The target was a HugZ-family heme oxygenase from Campylobacter iguaniorum, or possibly one domain of it, and the binder was an 89-residue helical miniprotein.

Target sequence: MKNNELTEFIDGFASLVISSFDGKTTHSSYAPCLRNEECFYICVSKLASHYANLTNYPNQISIIFLEDECKASSVFDRKRASFSCDCEQIFDERDAIFDKFIAKFSSDETPKILKNLSDFCIFKLILKNGRYVKGFGSAYETSGLNIVNHIMKK

Starting binder: SMSDEELLKRIRELIEKSKKAFDAGDFKKASKYAKELLRLILENAKNSTKLAEVYKVAKVFKSLENSPEDPHVMGYAFVRAAENEVKKL

Backbone model:
């Protein structure tokens, strides 16, 4: 596998799906995202349920980048990358990171509007262990964005 | 035939009603007022030079109307964004 194949795959996504914990059960949500080097940033409203989960249980998070159903050759074998994560809210660099969202989504006025609302926050996702699956017999373990093992090759 | 002054007064009233309902935890009522505000601006401010930026905000949030986000989250974001533009007037 090429060294940058995983990052090319995940850089194709405008958002990611989040699994978070509320103290009793899991919660599924999503957020717009961008990658900056080895980490991800997500835009989250303070008023959304996942804000509390990310704040109160910042080490009980996983994310997935899952190939769109309509692009997959089979719904039983969609390309995907999933990671366990830690997270933290970014305060001092919030506006600068919002400027990166504005640049990434330059045809959309929404990030400009949200930047000016104190309710909208930036969380940094710190990737831990992950798994990248790109097809039958092509599954890999990761540490952050680094491939560390090829799983079940036959 | 609604003057910009009358329209702006009604806009401010709906902003305050939505914020009050939200602060009281009545998110269904807060969202109702946010939808009324959106409709009021879209129907009446299209050709207003004074309210041009308020109208632009409403157009962005109209395109997000069927977003999978919680309705009270996006409704409150709209009310706050509209308020920010109104405060500049």
């Amino acid at each position: 596998m090429k060294n940058n194949e995983l990052t090319e795959f995940i850089d194709g996504f405008a958002s990611l799906v989040i699994s978070s914990f509320d103290g009793k059960t899991t919660h599924s949500s999503y957020a717009p995202c961008l990658r900056n080097e080895e980490c991800f940033y997500i835009c989250v409203s303070k008023l959304a349920s996942h804000y509390a989960n990310l704040t109160n249980y910042p080490n009980q998070i996983s994310i997935i980048f899952l190939e769109d159903e309509c692009k997959a050759s089979s719904v039983f074998d969609r390309k995907r990358a999933s990671f366990s994560c830690d997270c933290e809210q970014i305060f001092d660099e919030r506006d600068a990171i919002f400027d990166k969202f504005i640049a990434k989504f330059s045809s959309d006025e929404t990030p400009k509007i949200l930047k000016n609302l104190s309710d909208f926050c930036i969380f940094k996702l710190i990737l831990k262990n992950g798994r990248y699956v790109k097809g039958f017999g092509s599954a890999y373990e990761t540490s952050g964005l680094n491939i560390v093992n090829h799983i079940m090759k036959k | 035939s609604m003057s910009d002054e009358e329209l702006l007064k009604r806009i401010r009233e709906l902003i305050e009603k939505s914020k009050k309902a939200f602060d009281a935890g009545d998110f269904k009522k807060a969202s109702k007022y946010a939808k009324e505000l959106l409709r009021l601006i879209l129907e009446n401010a299209k050709n207003s030079t004074k309210l041009a930026e308020v109208y632009k905000v409403a157009k962005v949030f109209k395109s997000l109307e069927n977003s999978p986000e919680d309705p009270h989250v996006m409704g409150y974001a709209f009310v706050r964004a509209a308020e920010n533009e109104v405060k500049k007037l």

The site included the target's L47 and A48 in a loop, E109, T110 and I113 on a helix, and the stretch from N116 to F120. The binder met it mainly with its third and fourth helices. Every structure and outcome described here was computed, not measured. Each mutant was compared with the parent sequence, meaning the best design up to that point.

## Mutant 1: D70L, V73M

D70L with V73M was predicted to be severely damaging. The binder's loop residue D70 had grazed the target's S49, while V73, on helix 4, had rested against L47 and A48. No reliable bound structure emerged, so neither the loss of a polar group nor the longer methionine could be singled out.

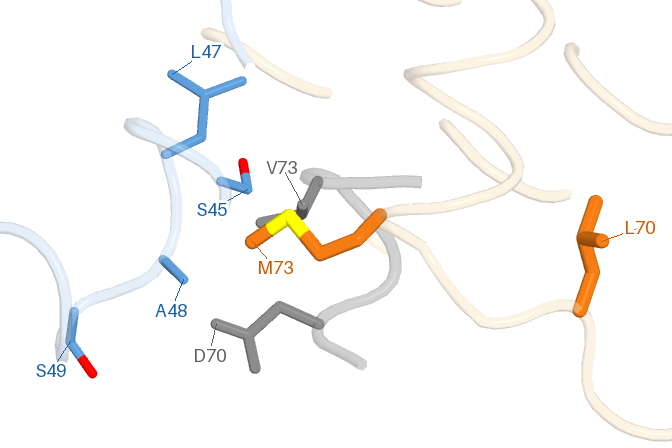
V73M and D70L near the target's S45, L47, A48 and S49, with old side chains gray, new ones orange and target residues blue. Only one of the repeated predictions is pictured each time, with dashes for its possible hydrogen bonds; the discussion ignores those that don't recur across predictions.

## Mutant 2: F22L, P68V, V73I

Together, F22L, P68V and V73I were predicted to be highly damaging. The binder's F22, on helix 1, had shared the target's L47 with V73, and its loop residue P68 had leaned on the target's Y30. All three replacements were hydrophobic, yet the model could not place the binder confidently.

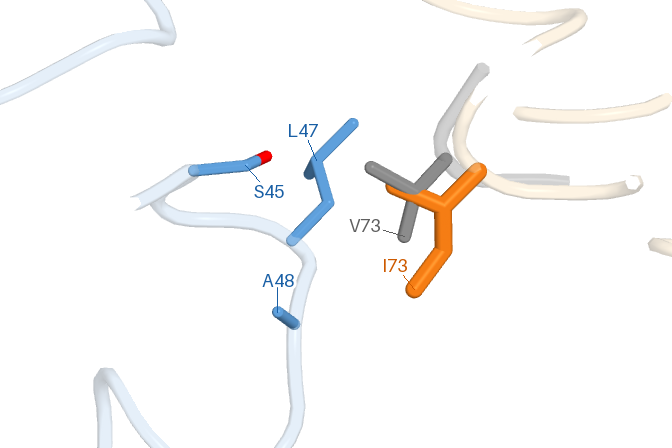
V73I overlaid on the parent's pose, beside the target's S45, L47 and A48.

## Mutant 3: V73L, A81L

The prediction for V73L and A81L was severe damage. Both enlarged helix 4 side chains that already touched the target, V73 at L47 and A48, and A81 at L117. Crowding was one possible cause, but there was no dependable complex in which to check.

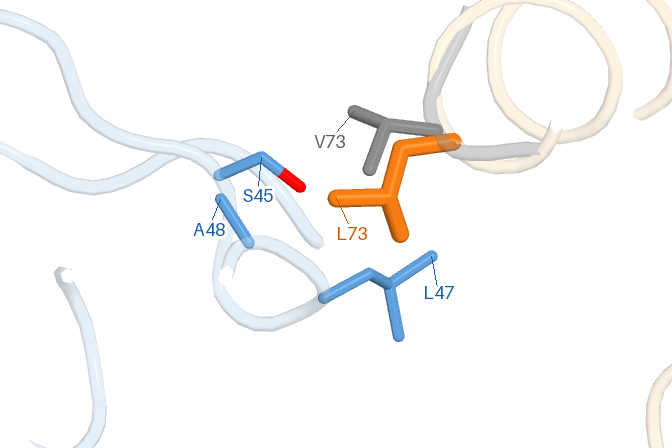
V73L superimposed on the parent's pose, with the target's S45, L47 and A48.

## Mutant 4: V60E, A77E

V60E plus A77E was predicted to be very damaging, leaving no convincing binding mode. The binder's V60, on helix 3, had nestled among the target's E109, T110 and I113, and A77, on helix 4, against F120. Burying carboxylates there, one beside the acidic E109, was probably costly.

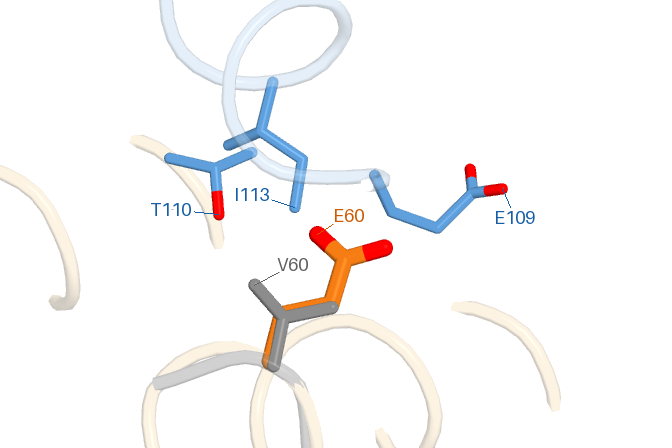
V60E laid onto the parent's pose, near the target's E109, T110 and I113.

## Mutant 5: V60F, F61Y, L64H

Severe damage was predicted for V60F, F61Y and L64H, all on helix 3. The binder's V60 and F61 had both covered the target's I113, and L64 had brushed T110. Extra bulk or polarity may have disturbed this patch, though the binder's placement was too uncertain to tell.

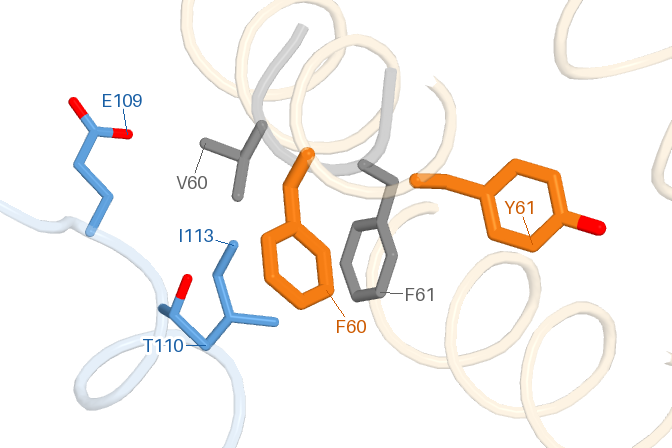
V60F and F61Y with the target's E109, T110 and I113.

## Mutant 6: E69Q, A77V, R80H

E69Q, A77V and R80H were predicted to be strongly damaging, again without a credible complex. The binder's loop residue E69 had made no lasting contact. Valine added bulk where A77 had met the target's F120, and histidine was unlikely to reproduce the salt bridge from R80, on helix 4, to D119.

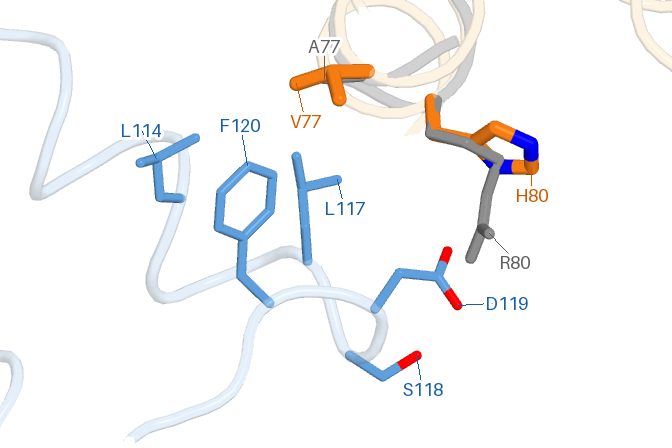
A77V and R80H beside the target's L114, L117, S118, D119 and F120.

## Mutant 7: L64Y, P68G

L64Y with P68G was predicted to be tolerated, and the parent sequence was kept. The binder's Y64 only skimmed the target's T110, as leucine had, while G68 gave up the proline's contact with the target's Y30. That contact therefore looked dispensable, unless the tyrosine offset its loss.

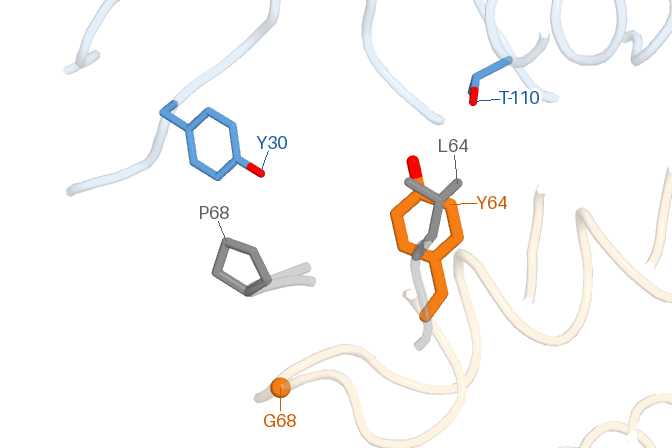
L64Y and P68G with the target's Y30 and T110.

## Mutant 8: F61Y, E69S, A77G

The combination of F61Y, E69S and A77G was predicted to be badly damaging, and no trustworthy pose was found. The binder's E69 had no regular partner, so suspicion fell on the hydroxyl added near the target's I113 and the methyl removed from beside F120. Glycine could also have loosened helix 4.

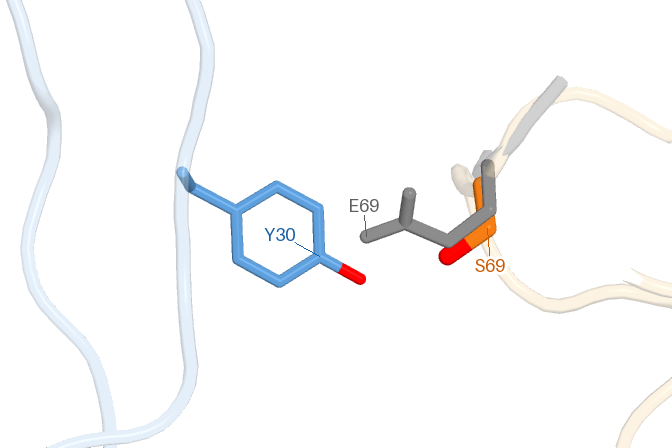
E69S placed on the parent's pose, with the target's Y30.

## Mutant 9: D70E, Y76H, R80A

D70E, Y76H and R80A were predicted to be advantageous, and this mutant became the parent sequence. One methylene longer than aspartate, the binder's E70 hydrogen-bonded to both the side chain and backbone of the target's S49. H76, on helix 4, kept the tyrosine's contact with L47. A80 surrendered the D119 salt bridge and merely grazed L117. The new hydrogen bonds were the likeliest benefit, although the three mutations were not separated.

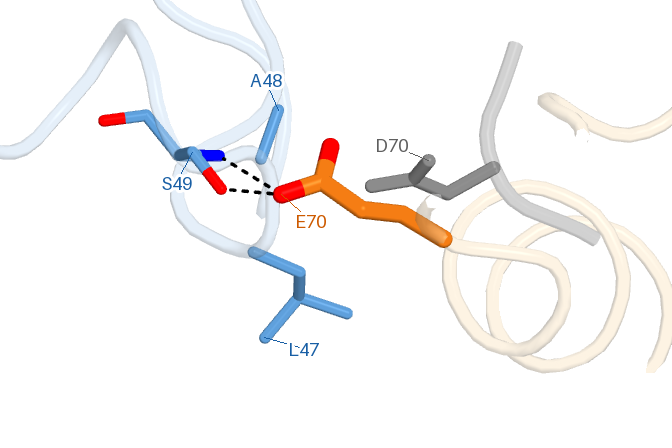
D70E next to the target's L47, A48 and S49.

## Mutant 10: K56A, A80K

K56A and A80K were predicted to be damaging. On helix 3, the binder's K56 had lain against the target's E109 and formed a salt bridge with it, and alanine did neither. K80 restored a positive charge near D119 but only brushed L117, S118 and D119, apparently too little to compensate. The binder's V73 also lost A48.

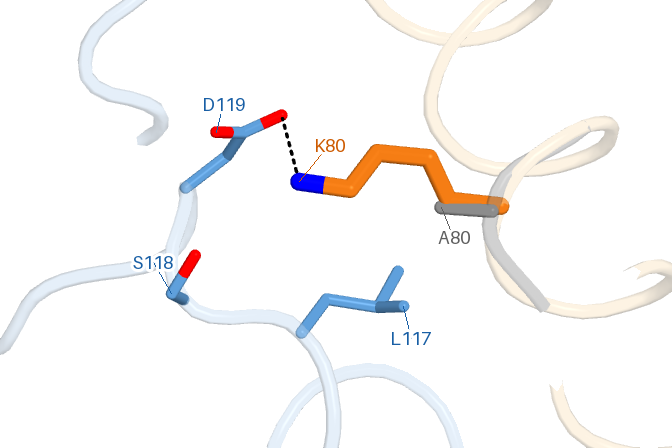
A80K alongside the target's L117, S118 and D119.

## Mutant 11: E70Q, H72K, V73W

For E70Q, H72K and V73W, the predicted effect was damaging. The binder's Q70 lost both hydrogen bonds to the target's S49, and K72, on helix 4, stayed as marginal to L47 as histidine had been. W73 reached S45 and F120 as well as L47 and A48, so bulk alone could not explain the earlier results at this position. The binder's H76 gained a hydrogen bond to D119, but the K56 salt bridge and the F61 contact with I113 disappeared.

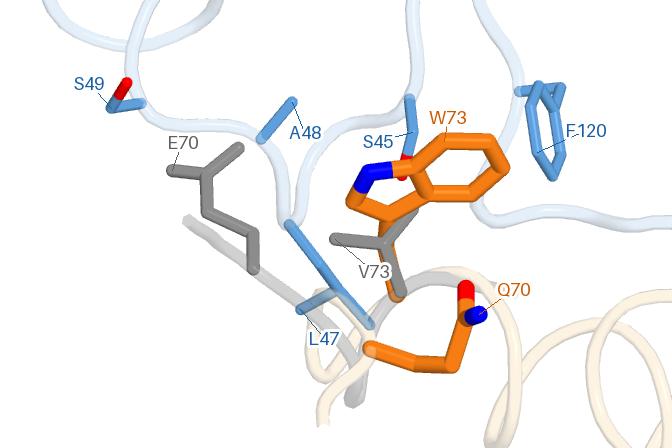
V73W and E70Q with the target's S45, L47, A48, S49 and F120.

## Mutant 12: K56R, L64A, E70Q

K56R, L64A and E70Q were predicted to be severely damaging. The binder's R56 kept the salt bridge to the target's E109 without lysine's packing, and A64 no longer reached T110. V60 picked up E109, while V73 lost A48. Q70 again missed S49, suggesting that a neutral amide was a poorer hydrogen-bond acceptor here than the carboxylate.

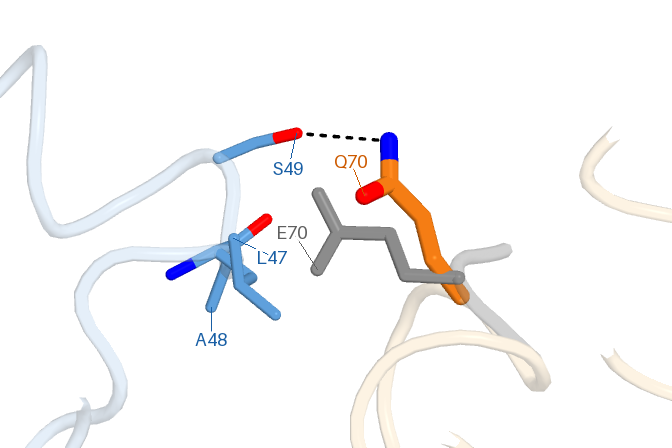
E70Q near the target's L47, A48 and S49.

## Mutant 13: A30L, L64Y, H76K

A30L, L64Y and H76K were predicted to be advantageous, and all three were carried forward. The binder's position 30, on helix 2, stayed off the interface. Y64 now packed against the target's T110 and hydrogen-bonded to it, unlike in mutant 7, so its fit seemed to depend on the surrounding sequence. K76 retained L47 and added a salt bridge to D119. Elsewhere, the binder's H72 bonded to the L47 backbone and V60 packed against E109, while K56 let go of E109.

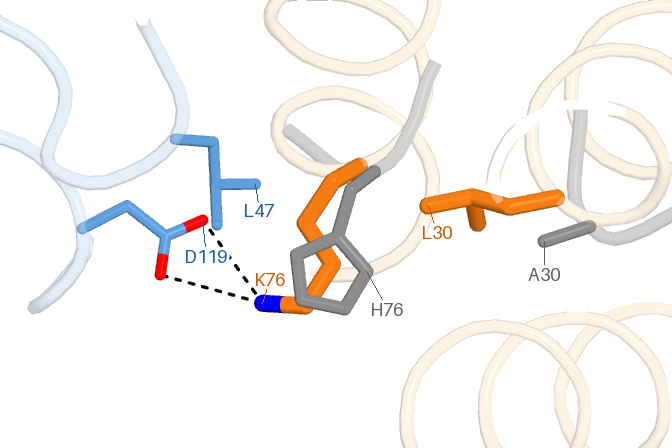
H76K and A30L, shown with the target's L47 and D119.

## Mutant 14: G75N, K76H

G75N with K76H was predicted to be advantageous, giving a new parent sequence. The binder's H76 stayed on the target's L47 and held D119 by a hydrogen bond instead of a salt bridge. Farther along helix 4, N84 regained a hydrogen bond to the N116 backbone. Neither residue at position 75 made a steady target contact, so any contribution was probably indirect, perhaps a steadier helix once glycine was gone.

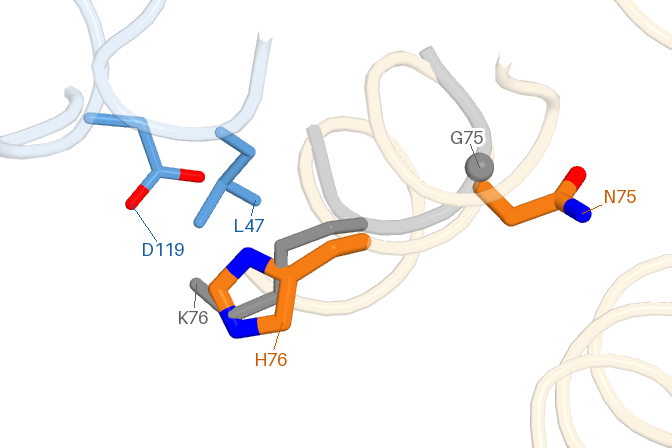
K76H and G75N, shown with the target's L47 and D119.

## Mutant 15: H72F, H76K, A77I

Heavy damage was predicted from H72F, H76K and A77I. Lacking a polar group, the binder's F72 could not keep the hydrogen bond to the target's L47 backbone. K76 touched L47 but this time missed D119. I77 still met F120, yet the binder lost packing between V60 and E109, Y64 and T110, and V73 and A48. The larger isoleucine may have wedged the surfaces apart.

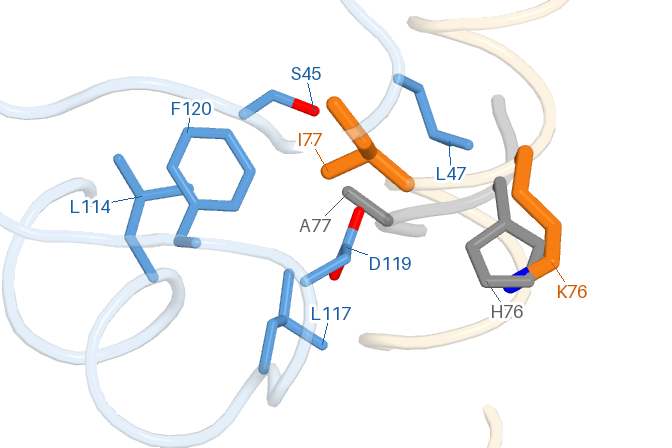
A77I and H76K among the target's S45, L47, L114, L117, D119 and F120.

## Mutant 16: V60A, E70I

V60A and E70I were predicted to be very damaging. The binder's A60 only skimmed the target's E109, T110 and I113, and the nonpolar I70 could not hydrogen-bond to S49. Y64 also lost its packing and hydrogen bond with T110, and H72 its bond to L47, suggesting that these contacts supported one another.

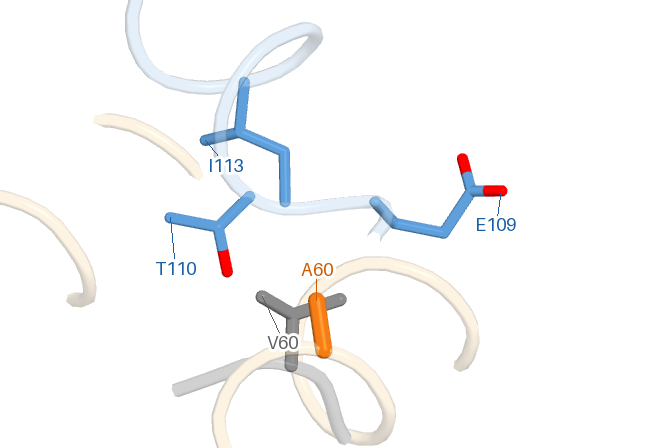
V60A facing the target's E109, T110 and I113.

## What the target wants

Mutant 14 was the best design, predicted to be far better than the start and to form a confidently modelled interface. Its net mutations were A30L, L64Y, D70E, G75N, Y76H and R80A.

Final binder: SMSDEELLKRIRELIEKSKKAFDAGDFKKLSKYAKELLRLILENAKNSTKLAEVYKVAKVFKSYENSPEEPHVMNHAFVAAAENEVKKL

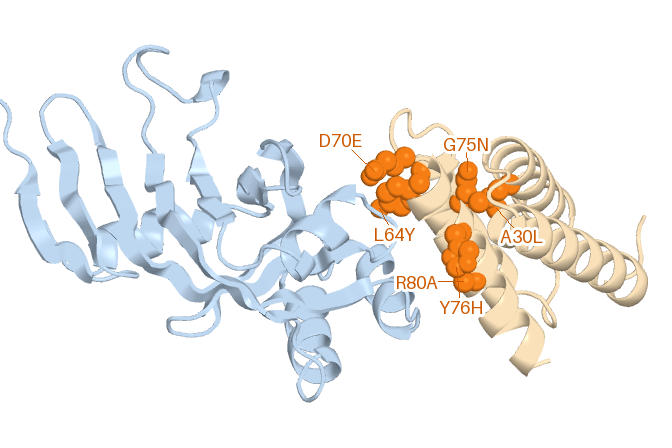
The final complex, with the target pale blue, the binder pale orange and side chains differing from the start as orange spheres.

The predictions favored a snug hydrophobic center. That meant the binder's F22 and V73 on the target's L47, V60 and F61 on I113, and a small A77 against F120. Every mutant that altered one of these fared worse, although always alongside other mutations.

Around that center, they favored polar side chains with the right reach: the binder's E70 for the target's S49, Y64 for T110, H72 for the L47 backbone and N84 for the N116 backbone. At position 76, histidine could both cover L47 and bond to D119. The best design needed no salt bridge.

The changes to avoid, on this computed evidence, were charging or resizing the binder's positions 60 and 77, replacing V73 even with similar hydrophobic residues, and trading the E70 carboxylate for an amide or a nonpolar side chain.